# Mutating a nanobody against an ACB domain-containing protein

The target is an ACB domain-containing protein from Basidiomycota: MRYTSAQFDKAVATVGQLPKDGPVKPSQPDQLVFYGLYKQATVGDVNTSRPGMMDFVGKAKWDAWKNNEGLSSDDAKSKYVEAFLDILAKNDNEEGAKYKAEIEFA

The starting nanobody, numbered sequentially along its chain: QGQLVESGGGLVQPGGSLRLSCADAGDLIRYHTMAWYRQAPGKERELVARITALGDIKYADFVKGRFTISRDNAKSTLYLQMNSLKPEDTAMYYCARGEPHFPDDVYWGQGTRVTVSA

Backbone model:
């Protein structure tokens, strides 16, 4: 396990508090990646049926979760932190550097 | 994903106290910003207090130290301790849960009524 549960908890909280008008703004595909890993880490393998016709958002969320089927909780947590830190590294800004430090020292 | 269920409302005299609870069957509140909102008849729903997953707390200005928000992640329960209640606190009180990955998704409870009158 590359990252701890505390680091995962910090990363999830940070993602959930990102300012809407701030320099760190995950794309919709990024948000789905974070969501799917979060669900795998906290719940485990998908345990619901794929949403039906017309629920396109629900299908996308379910598919993002299903994509991680088989990962352990610890592996999903580590992949979550890695994915967020990768976003921060690509954007190279002061706010992102602050979040990275807070997560690494969590 | 569980349903949010508020409880603890009731009729109380000015100066009295109530403790509101909001239970979520899933152990998901530890990762969520949780909040209490209130809505008086004919008025818009307004924030009372919020607590983030990191424990950062914000109170509306009208609270003025009278209310305390807290969470018990082991019980998946959010609390609002309301002291020194005033008639203007009369409202329906709602629990709200924010989704960290989709900031426009807010899940609301059904509400619990608080009435403060002599």
């Amino acid at each position: 396990m590359r990252y701890t549960s505390a680091q995962f908890d910090k990363a999830v909280a940070t993602v959930g508090q990102l300012p809407k008008d701030g320099p760190v703004k995950p794309s919709q595909p990024d948000q789905l990646v974070f969501y799917g890993l979060y669900k795998q880490a906290t719940v485990g393998d998908v345990n619901t049926s794929r949403p039906g016709m017309m629920d396109f958002v629900g299908k996308a969320k379910w598919d993002a979760w299903k994509n991680n089927e088989g990962l352990s909780s610890d592996d999903a947590k580590s992949k979550y932190v890695e994915a967020f830190l990768d976003i921060l590294a690509k954007n190279d800004n002061e706010e992102g550097a602050k979040y990275k430090a807070e997560i690494e020292f969590a | 994903q569980g349903q949010l269920v508020e409880s603890g409302g009731g009729l109380v005299q000015p100066g009295g106290s109530l403790r509101l609870s909001c239970a979520d069957a899933g152990d998901l509140i530890r990762y969520h910003t949780m909040a209490w909102y209130r809505q008086a008849p004919g008025k818009e729903r307004e924030l009372v207090a919020r607590i983030t997953a990191l424990g950062d707390i914000k109170y509306a200005d009208f609270v003025k130290g009278r209310f305390t928000i807290s969470r018990d992640n082991a019980k998946s329960t959010l609390y609002l301790q309301m002291n020194s209640l005033k008639p203007e606190d009369t409202a329906m009180y709602y629990c709200a849960r924010g989704e960290p990955h989709f900031p426009d998704d807010v899940y609301w409870g059904q509400g619990t009524r608080v009435t403060v009158s002599a």

All structures and binding outcomes here are computed predictions, not measurements.

## Round 1: threonine 52 to tyrosine, alanine 53 to isoleucine

Q: What happens when these neighbours in the binder's CDR2 loop both grow?

A: Predicted binding is weaker, so the starting design remains the current lead. Tyr52 still touches target Gln17 but lacks threonine's hydrogen bond to it. Ile53 keeps target Ala13 and adds Val12. The lost bond or the added bulk could be responsible.

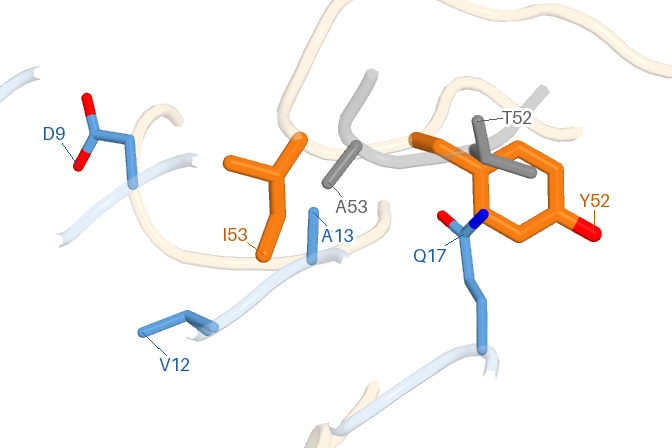
Threonine 52 to tyrosine and alanine 53 to isoleucine near target Val12, Ala13 and Gln17, with old side chains gray, new ones orange and target residues blue. Throughout, dashed lines are the polar contacts of just the one model drawn; the text follows the consensus of the predictions, so the two can differ.

## Round 2: phenylalanine 102 to tryptophan

Q: How does a larger aromatic fare in CDR3?

A: It is predicted to be harmful, and Phe102 stays. Both rings meet target Gln31 and Leu32, but tryptophan trades Tyr35 and Lys61 for Val57, suggesting that it cannot sit where the smaller ring does.

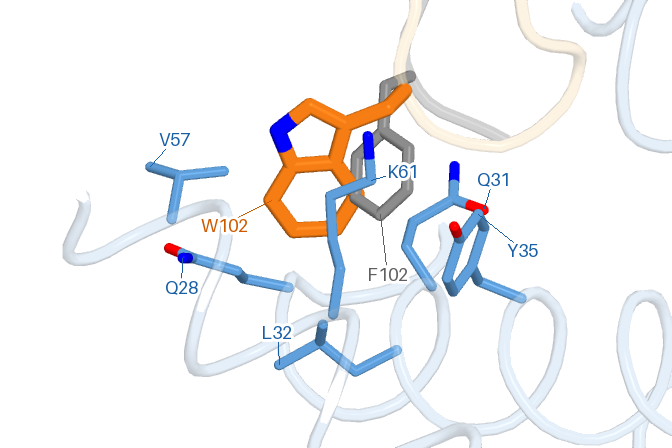
Phenylalanine 102 to tryptophan, with target Gln31, Leu32, Tyr35, Val57 and Lys61.

## Round 3: leucine 28 to methionine

Q: Does a more flexible side chain matter here in CDR1?

A: The mutation is predicted to be harmless, with no clear gain, and is not kept. Methionine rests against target Tyr38, which leucine only grazes, so this extra contact seems to count for little.

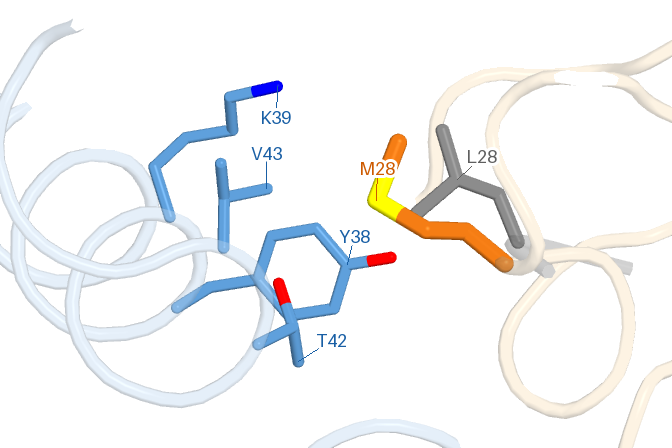
Leucine 28 to methionine, with target Tyr38 and Thr42.

## Round 4: proline 100 to methionine

Q: What if methionine replaces this CDR3 proline?

A: Predicted affinity decreases, and Pro100 stays. Methionine keeps the contact with target Val12 and adds Tyr38, to which binder Asp27 also gains a hydrogen bond. These contacts do not explain the decline; perhaps proline's rigid ring helps shape the loop.

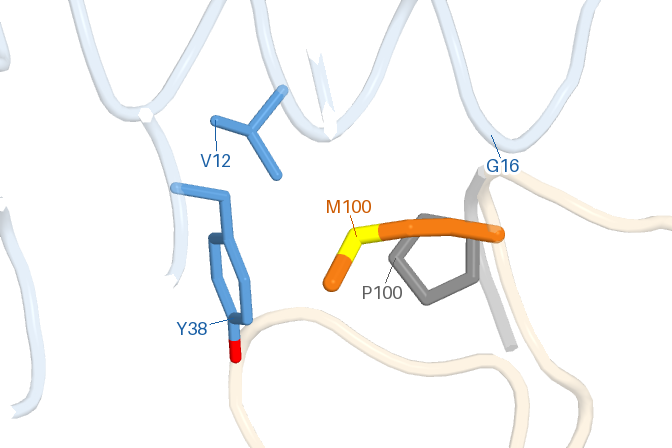
Proline 100 to methionine, with target Val12 and Tyr38.

## Round 5: tyrosine 31 to leucine

Q: What comes of exchanging this CDR1 ring for leucine?

A: Predicted binding is stronger, and Leu31 joins the current lead. Tyrosine touches target Phe8, Asp9, Val12, Tyr38 and Thr42 and hydrogen-bonds to Asp9. Leucine keeps only the packing against Asp9 and Tyr38. The contacts alone cannot explain the gain, though a compact hydrophobic group may settle more easily against these helices.

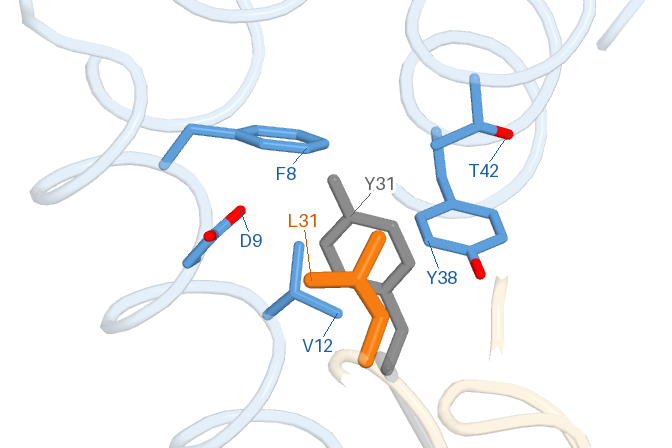
Tyrosine 31 to leucine, with target Phe8, Asp9, Val12, Tyr38 and Thr42.

## Round 6: leucine 54 to glutamate, histidine 101 to phenylalanine

Q: How does an acid in CDR2 combine with a nonpolar ring in CDR3?

A: The pair is predicted to be severely damaging and is dropped. In the current lead, Leu54 touches target Ala13 and Gln17, with a backbone hydrogen bond to the latter. Binder His101 nestles among target Phe34, Tyr35, Tyr38 and Tyr80, hydrogen-bonding to Tyr80. The mutant cannot be placed reliably, so its contacts are unknown.

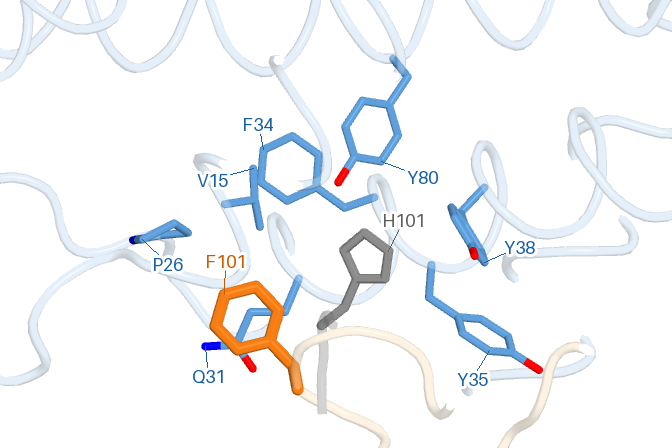
Histidine 101 to phenylalanine, with target Phe34, Tyr35, Tyr38 and Tyr80.

## Round 7: histidine 101 to tyrosine

Q: What about a ring bearing a hydroxyl?

A: Predicted affinity decreases sharply, and His101 stays. Again no trustworthy arrangement emerges. Tyrosine can form hydrogen bonds, but may be too long to reproduce histidine's bond to target Tyr80 within the aromatic cluster.

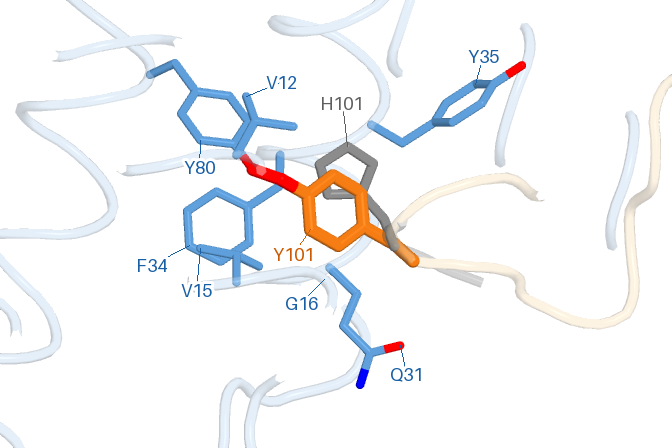
Histidine 101 to tyrosine, with target Phe34, Tyr35 and Tyr80.

## Round 8: leucine 54 to tyrosine

Q: How does CDR2 respond to an aromatic here?

A: The mutation is predicted to destabilize the complex and is set aside. Tyrosine still touches target Ala13 and Gln17, but a hydrogen bond to Thr14 replaces the backbone bond to Gln17. Accommodating the ring may shift the loop unfavorably.

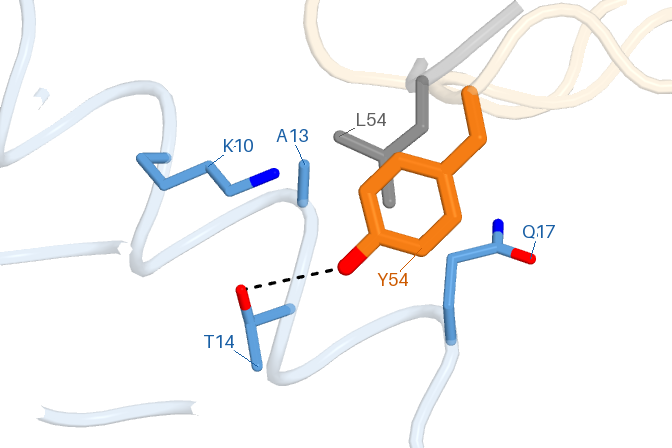
Leucine 54 to tyrosine, with target Ala13, Thr14 and Gln17.

## Round 9: leucine 31 to lysine

Q: What does a positive charge do at this CDR1 position?

A: Predicted binding is weaker, so Leu31 remains. Lysine gives up the packing against target Asp9 and Tyr38 and lies near target Lys77, which probably repels it. The binder's CDR2 also loses its hydrogen bonds to target Gln17, and Ala53 leaves target Ala13.

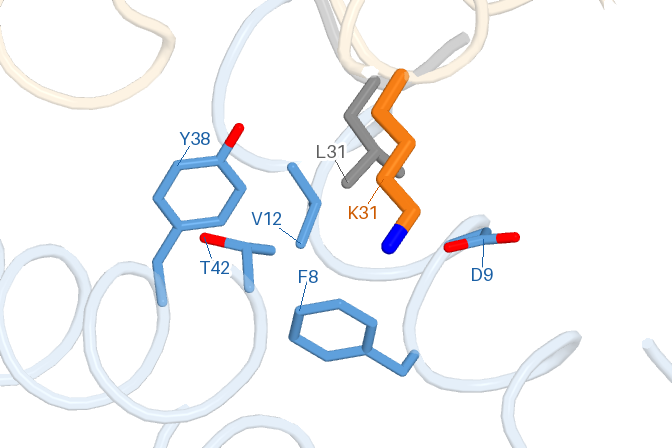
Leucine 31 to lysine, with target Asp9 and Tyr38.

## Round 10: leucine 28 to histidine

Q: Does a polar ring here in CDR1 change anything?

A: It is predicted to be tolerated, without benefit, and is not adopted. Leu28 now rests on target Thr42, whereas histidine only brushes Thr42 and Tyr38. Packing from this position again appears dispensable.

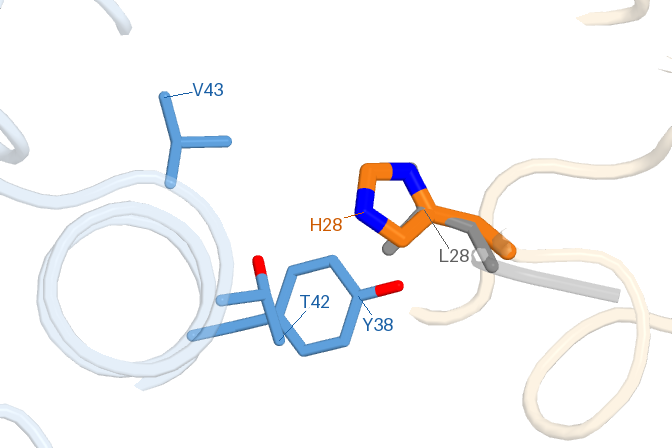
Leucine 28 to histidine, with target Tyr38 and Thr42.

## Round 11: leucine 31 to isoleucine, proline 100 to glutamine

Q: What follows when CDR1 and CDR3 change together?

A: Predicted binding is much weaker, and neither mutation is kept. Ile31 retains target Asp9 but exchanges Tyr38 for Val12. Gln100 still touches target Val12, adding a hydrogen bond to its backbone and contact with Gly16, while binder Leu54 loses target Ala13. Altered branching or lost rigidity could contribute; this round cannot separate them.

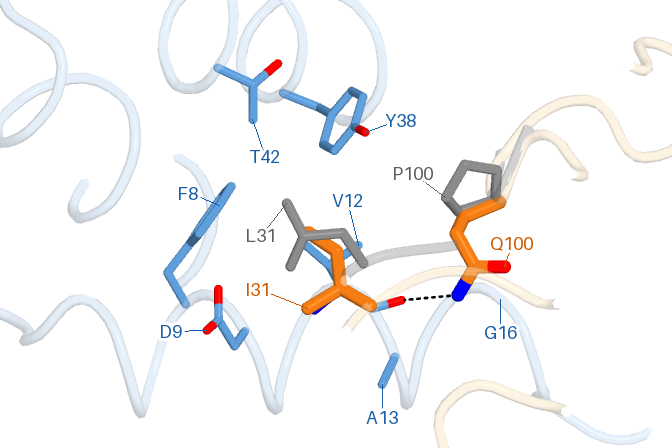
Leucine 31 to isoleucine and proline 100 to glutamine, with target Asp9, Val12, Gly16 and Tyr38.

## Round 12: histidine 101 to phenylalanine

Q: How does this mutation behave on its own?

A: It is predicted to be very harmful, so His101 stays. Phenylalanine leaves the aromatic cluster for target Val15 and Gln31. The binder's Glu99, Pro100 and Phe102 lose target Tyr35, Val12 and Gln31, respectively. Histidine's small ring and its bond to target Tyr80 plausibly anchor the whole loop.

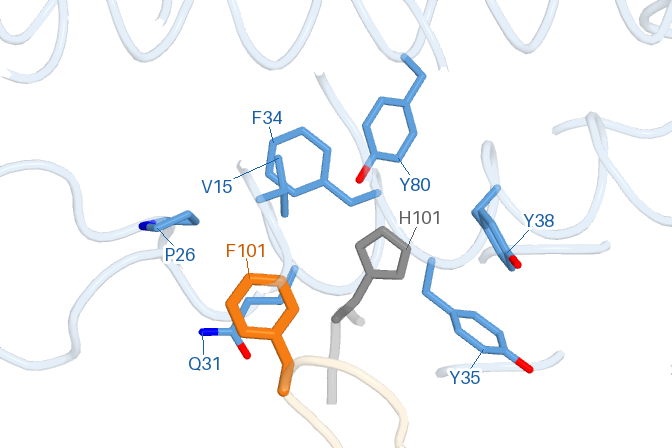
Histidine 101 to phenylalanine, with target Val15, Gln31, Tyr35 and Tyr80.

## Round 13: leucine 31 to arginine, histidine 101 to leucine

Q: And a basic side chain in CDR1 with an aliphatic one in CDR3?

A: Together they are predicted to destabilize the complex greatly, and both are discarded. The modelled placement is too uncertain to read contacts from. Earlier rounds make both the positive charge and the missing histidine plausible causes.

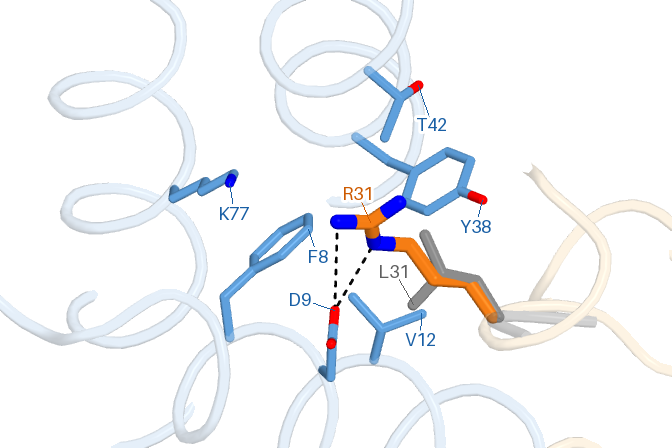
Leucine 31 to arginine, with target Asp9, Tyr38 and Lys77.

## Round 14: aspartate 105 to glutamate

Q: What does lengthening this CDR3 acid by one carbon do?

A: Predicted affinity increases, and Glu105 enters the current lead. Both acids form a salt bridge with target Lys61, so no new partner explains the gain. The longer reach may allow a more relaxed geometry.

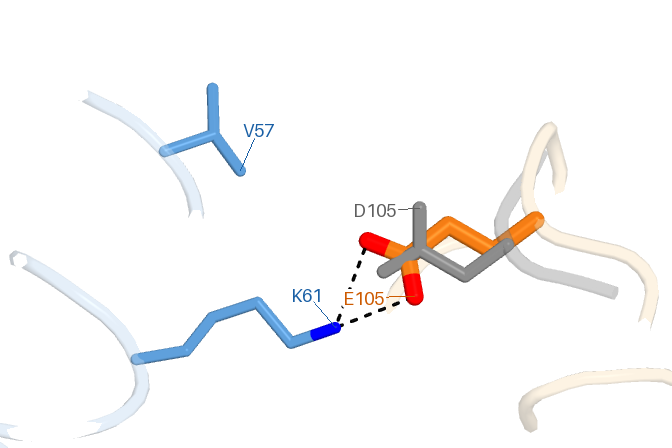
Aspartate 105 to glutamate, with target Val57 and Lys61.

## Round 15: leucine 28 to aspartate, threonine 52 to isoleucine

Q: What if CDR1 gains a charge while CDR2 loses a hydroxyl?

A: The pair is predicted to be advantageous, and both mutations carry forward. Asp28 gives up target Thr42 and finds no lasting partner. Ile52 touches target Gln17 without threonine's hydrogen bond. Binder Leu54 moves from target Gln17 to Asp9, and binder Asp104 regains the salt bridge to target Lys20 seen in the starting design. This resettling may supply the benefit, but neither mutation can be credited alone.

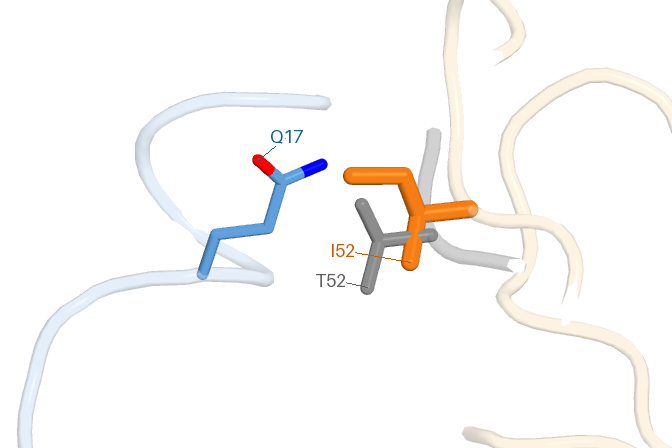
Threonine 52 to isoleucine, with target Gln17.

## Round 16: proline 100 to asparagine

Q: How does a short amide compare with proline?

A: It is predicted to be damaging, and Pro100 remains. Asparagine touches target Gly16 instead of Val12, while binder Leu31 and Glu99 lose target Tyr38 and Tyr35, respectively. This again fits a role for proline in shaping CDR3.

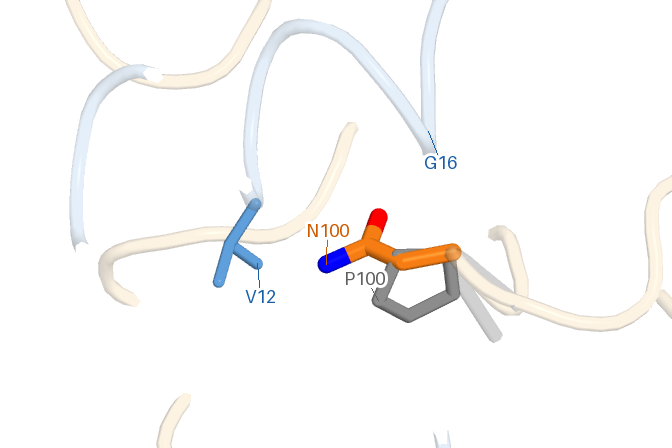
Proline 100 to asparagine, with target Val12 and Gly16.

## Round 17: aspartate 104 to tyrosine

Q: What happens when this CDR3 acid becomes aromatic?

A: Predicted binding is weaker, so Asp104 stays. Tyrosine lies against Lys20, in a target loop, but that packing apparently cannot replace aspartate's salt bridge to it.

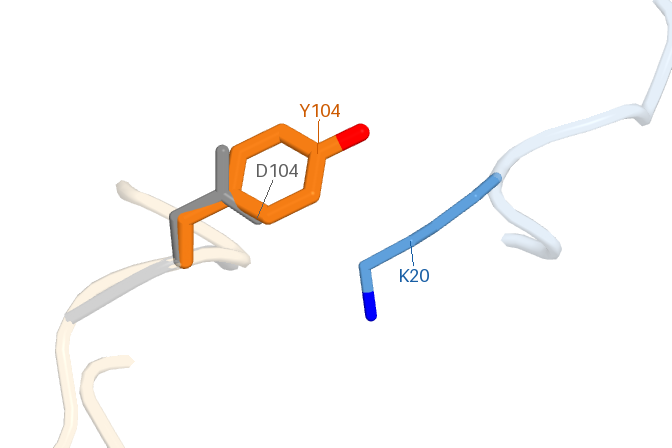
Aspartate 104 to tyrosine, with target Lys20.

## Round 18: isoleucine 52 to valine

Q: Does trimming one carbon matter in CDR2?

A: Predicted affinity is essentially unchanged, and the current lead keeps Ile52. Both side chains touch target Gln17, so the extra carbon seems unimportant.

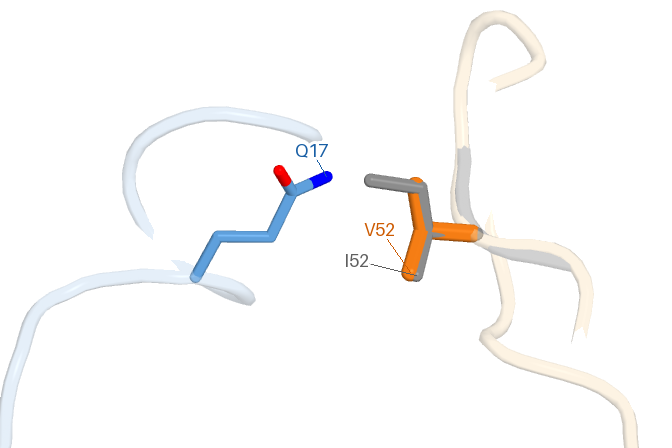
Isoleucine 52 to valine, with target Gln17.

## What this target wants from a binder

The best design overall comes from round 15: QGQLVESGGGLVQPGGSLRLSCADAGDDIRLHTMAWYRQAPGKERELVARIIALGDIKYADFVKGRFTISRDNAKSTLYLQMNSLKPEDTAMYYCARGEPHFPDEVYWGQGTRVTVSA

It carries leucine 28 to aspartate, tyrosine 31 to leucine, threonine 52 to isoleucine and aspartate 105 to glutamate. Its predicted binding is much stronger than the starting design's, and its interface is modelled with confidence.

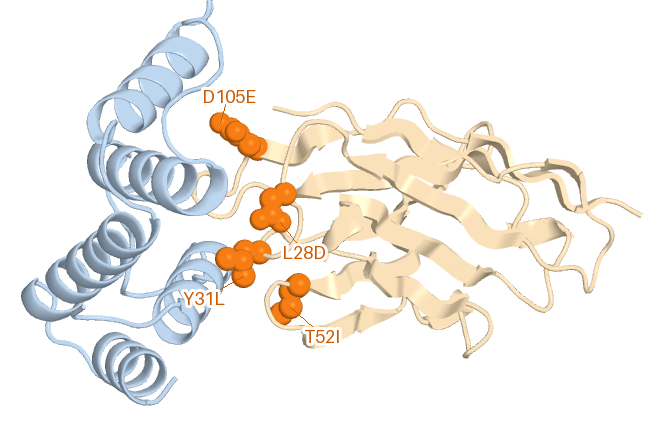
The final complex, with the target pale blue, the binder pale orange and the mutated side chains as orange spheres.

The predictions favor a CDR3 built around His101, lodged among the target's aromatic rings and hydrogen-bonded to its Tyr80. Flanking that histidine, they prefer rigid Pro100 to flexible replacements and Phe102 to tryptophan. They also favor acids facing the target's lysines: Asp104 for Lys20 and the longer Glu105 for Lys61.

In CDR1, the preferred residue at 31 is leucine, against target Asp9, Val12 and Tyr38, while binder position 28 is permissive. In CDR2, isoleucine and valine serve alike at 52, and leucine beats tyrosine at 54. Binder Asp27 and Arg30 form modelled salt bridges with target Lys39 and Asp9, respectively, but their importance is untested.

Above all, the predictions discourage replacing His101. They also argue against positive charge at 31, aromatic bulk at 54, and assuming that more contacts make a better design.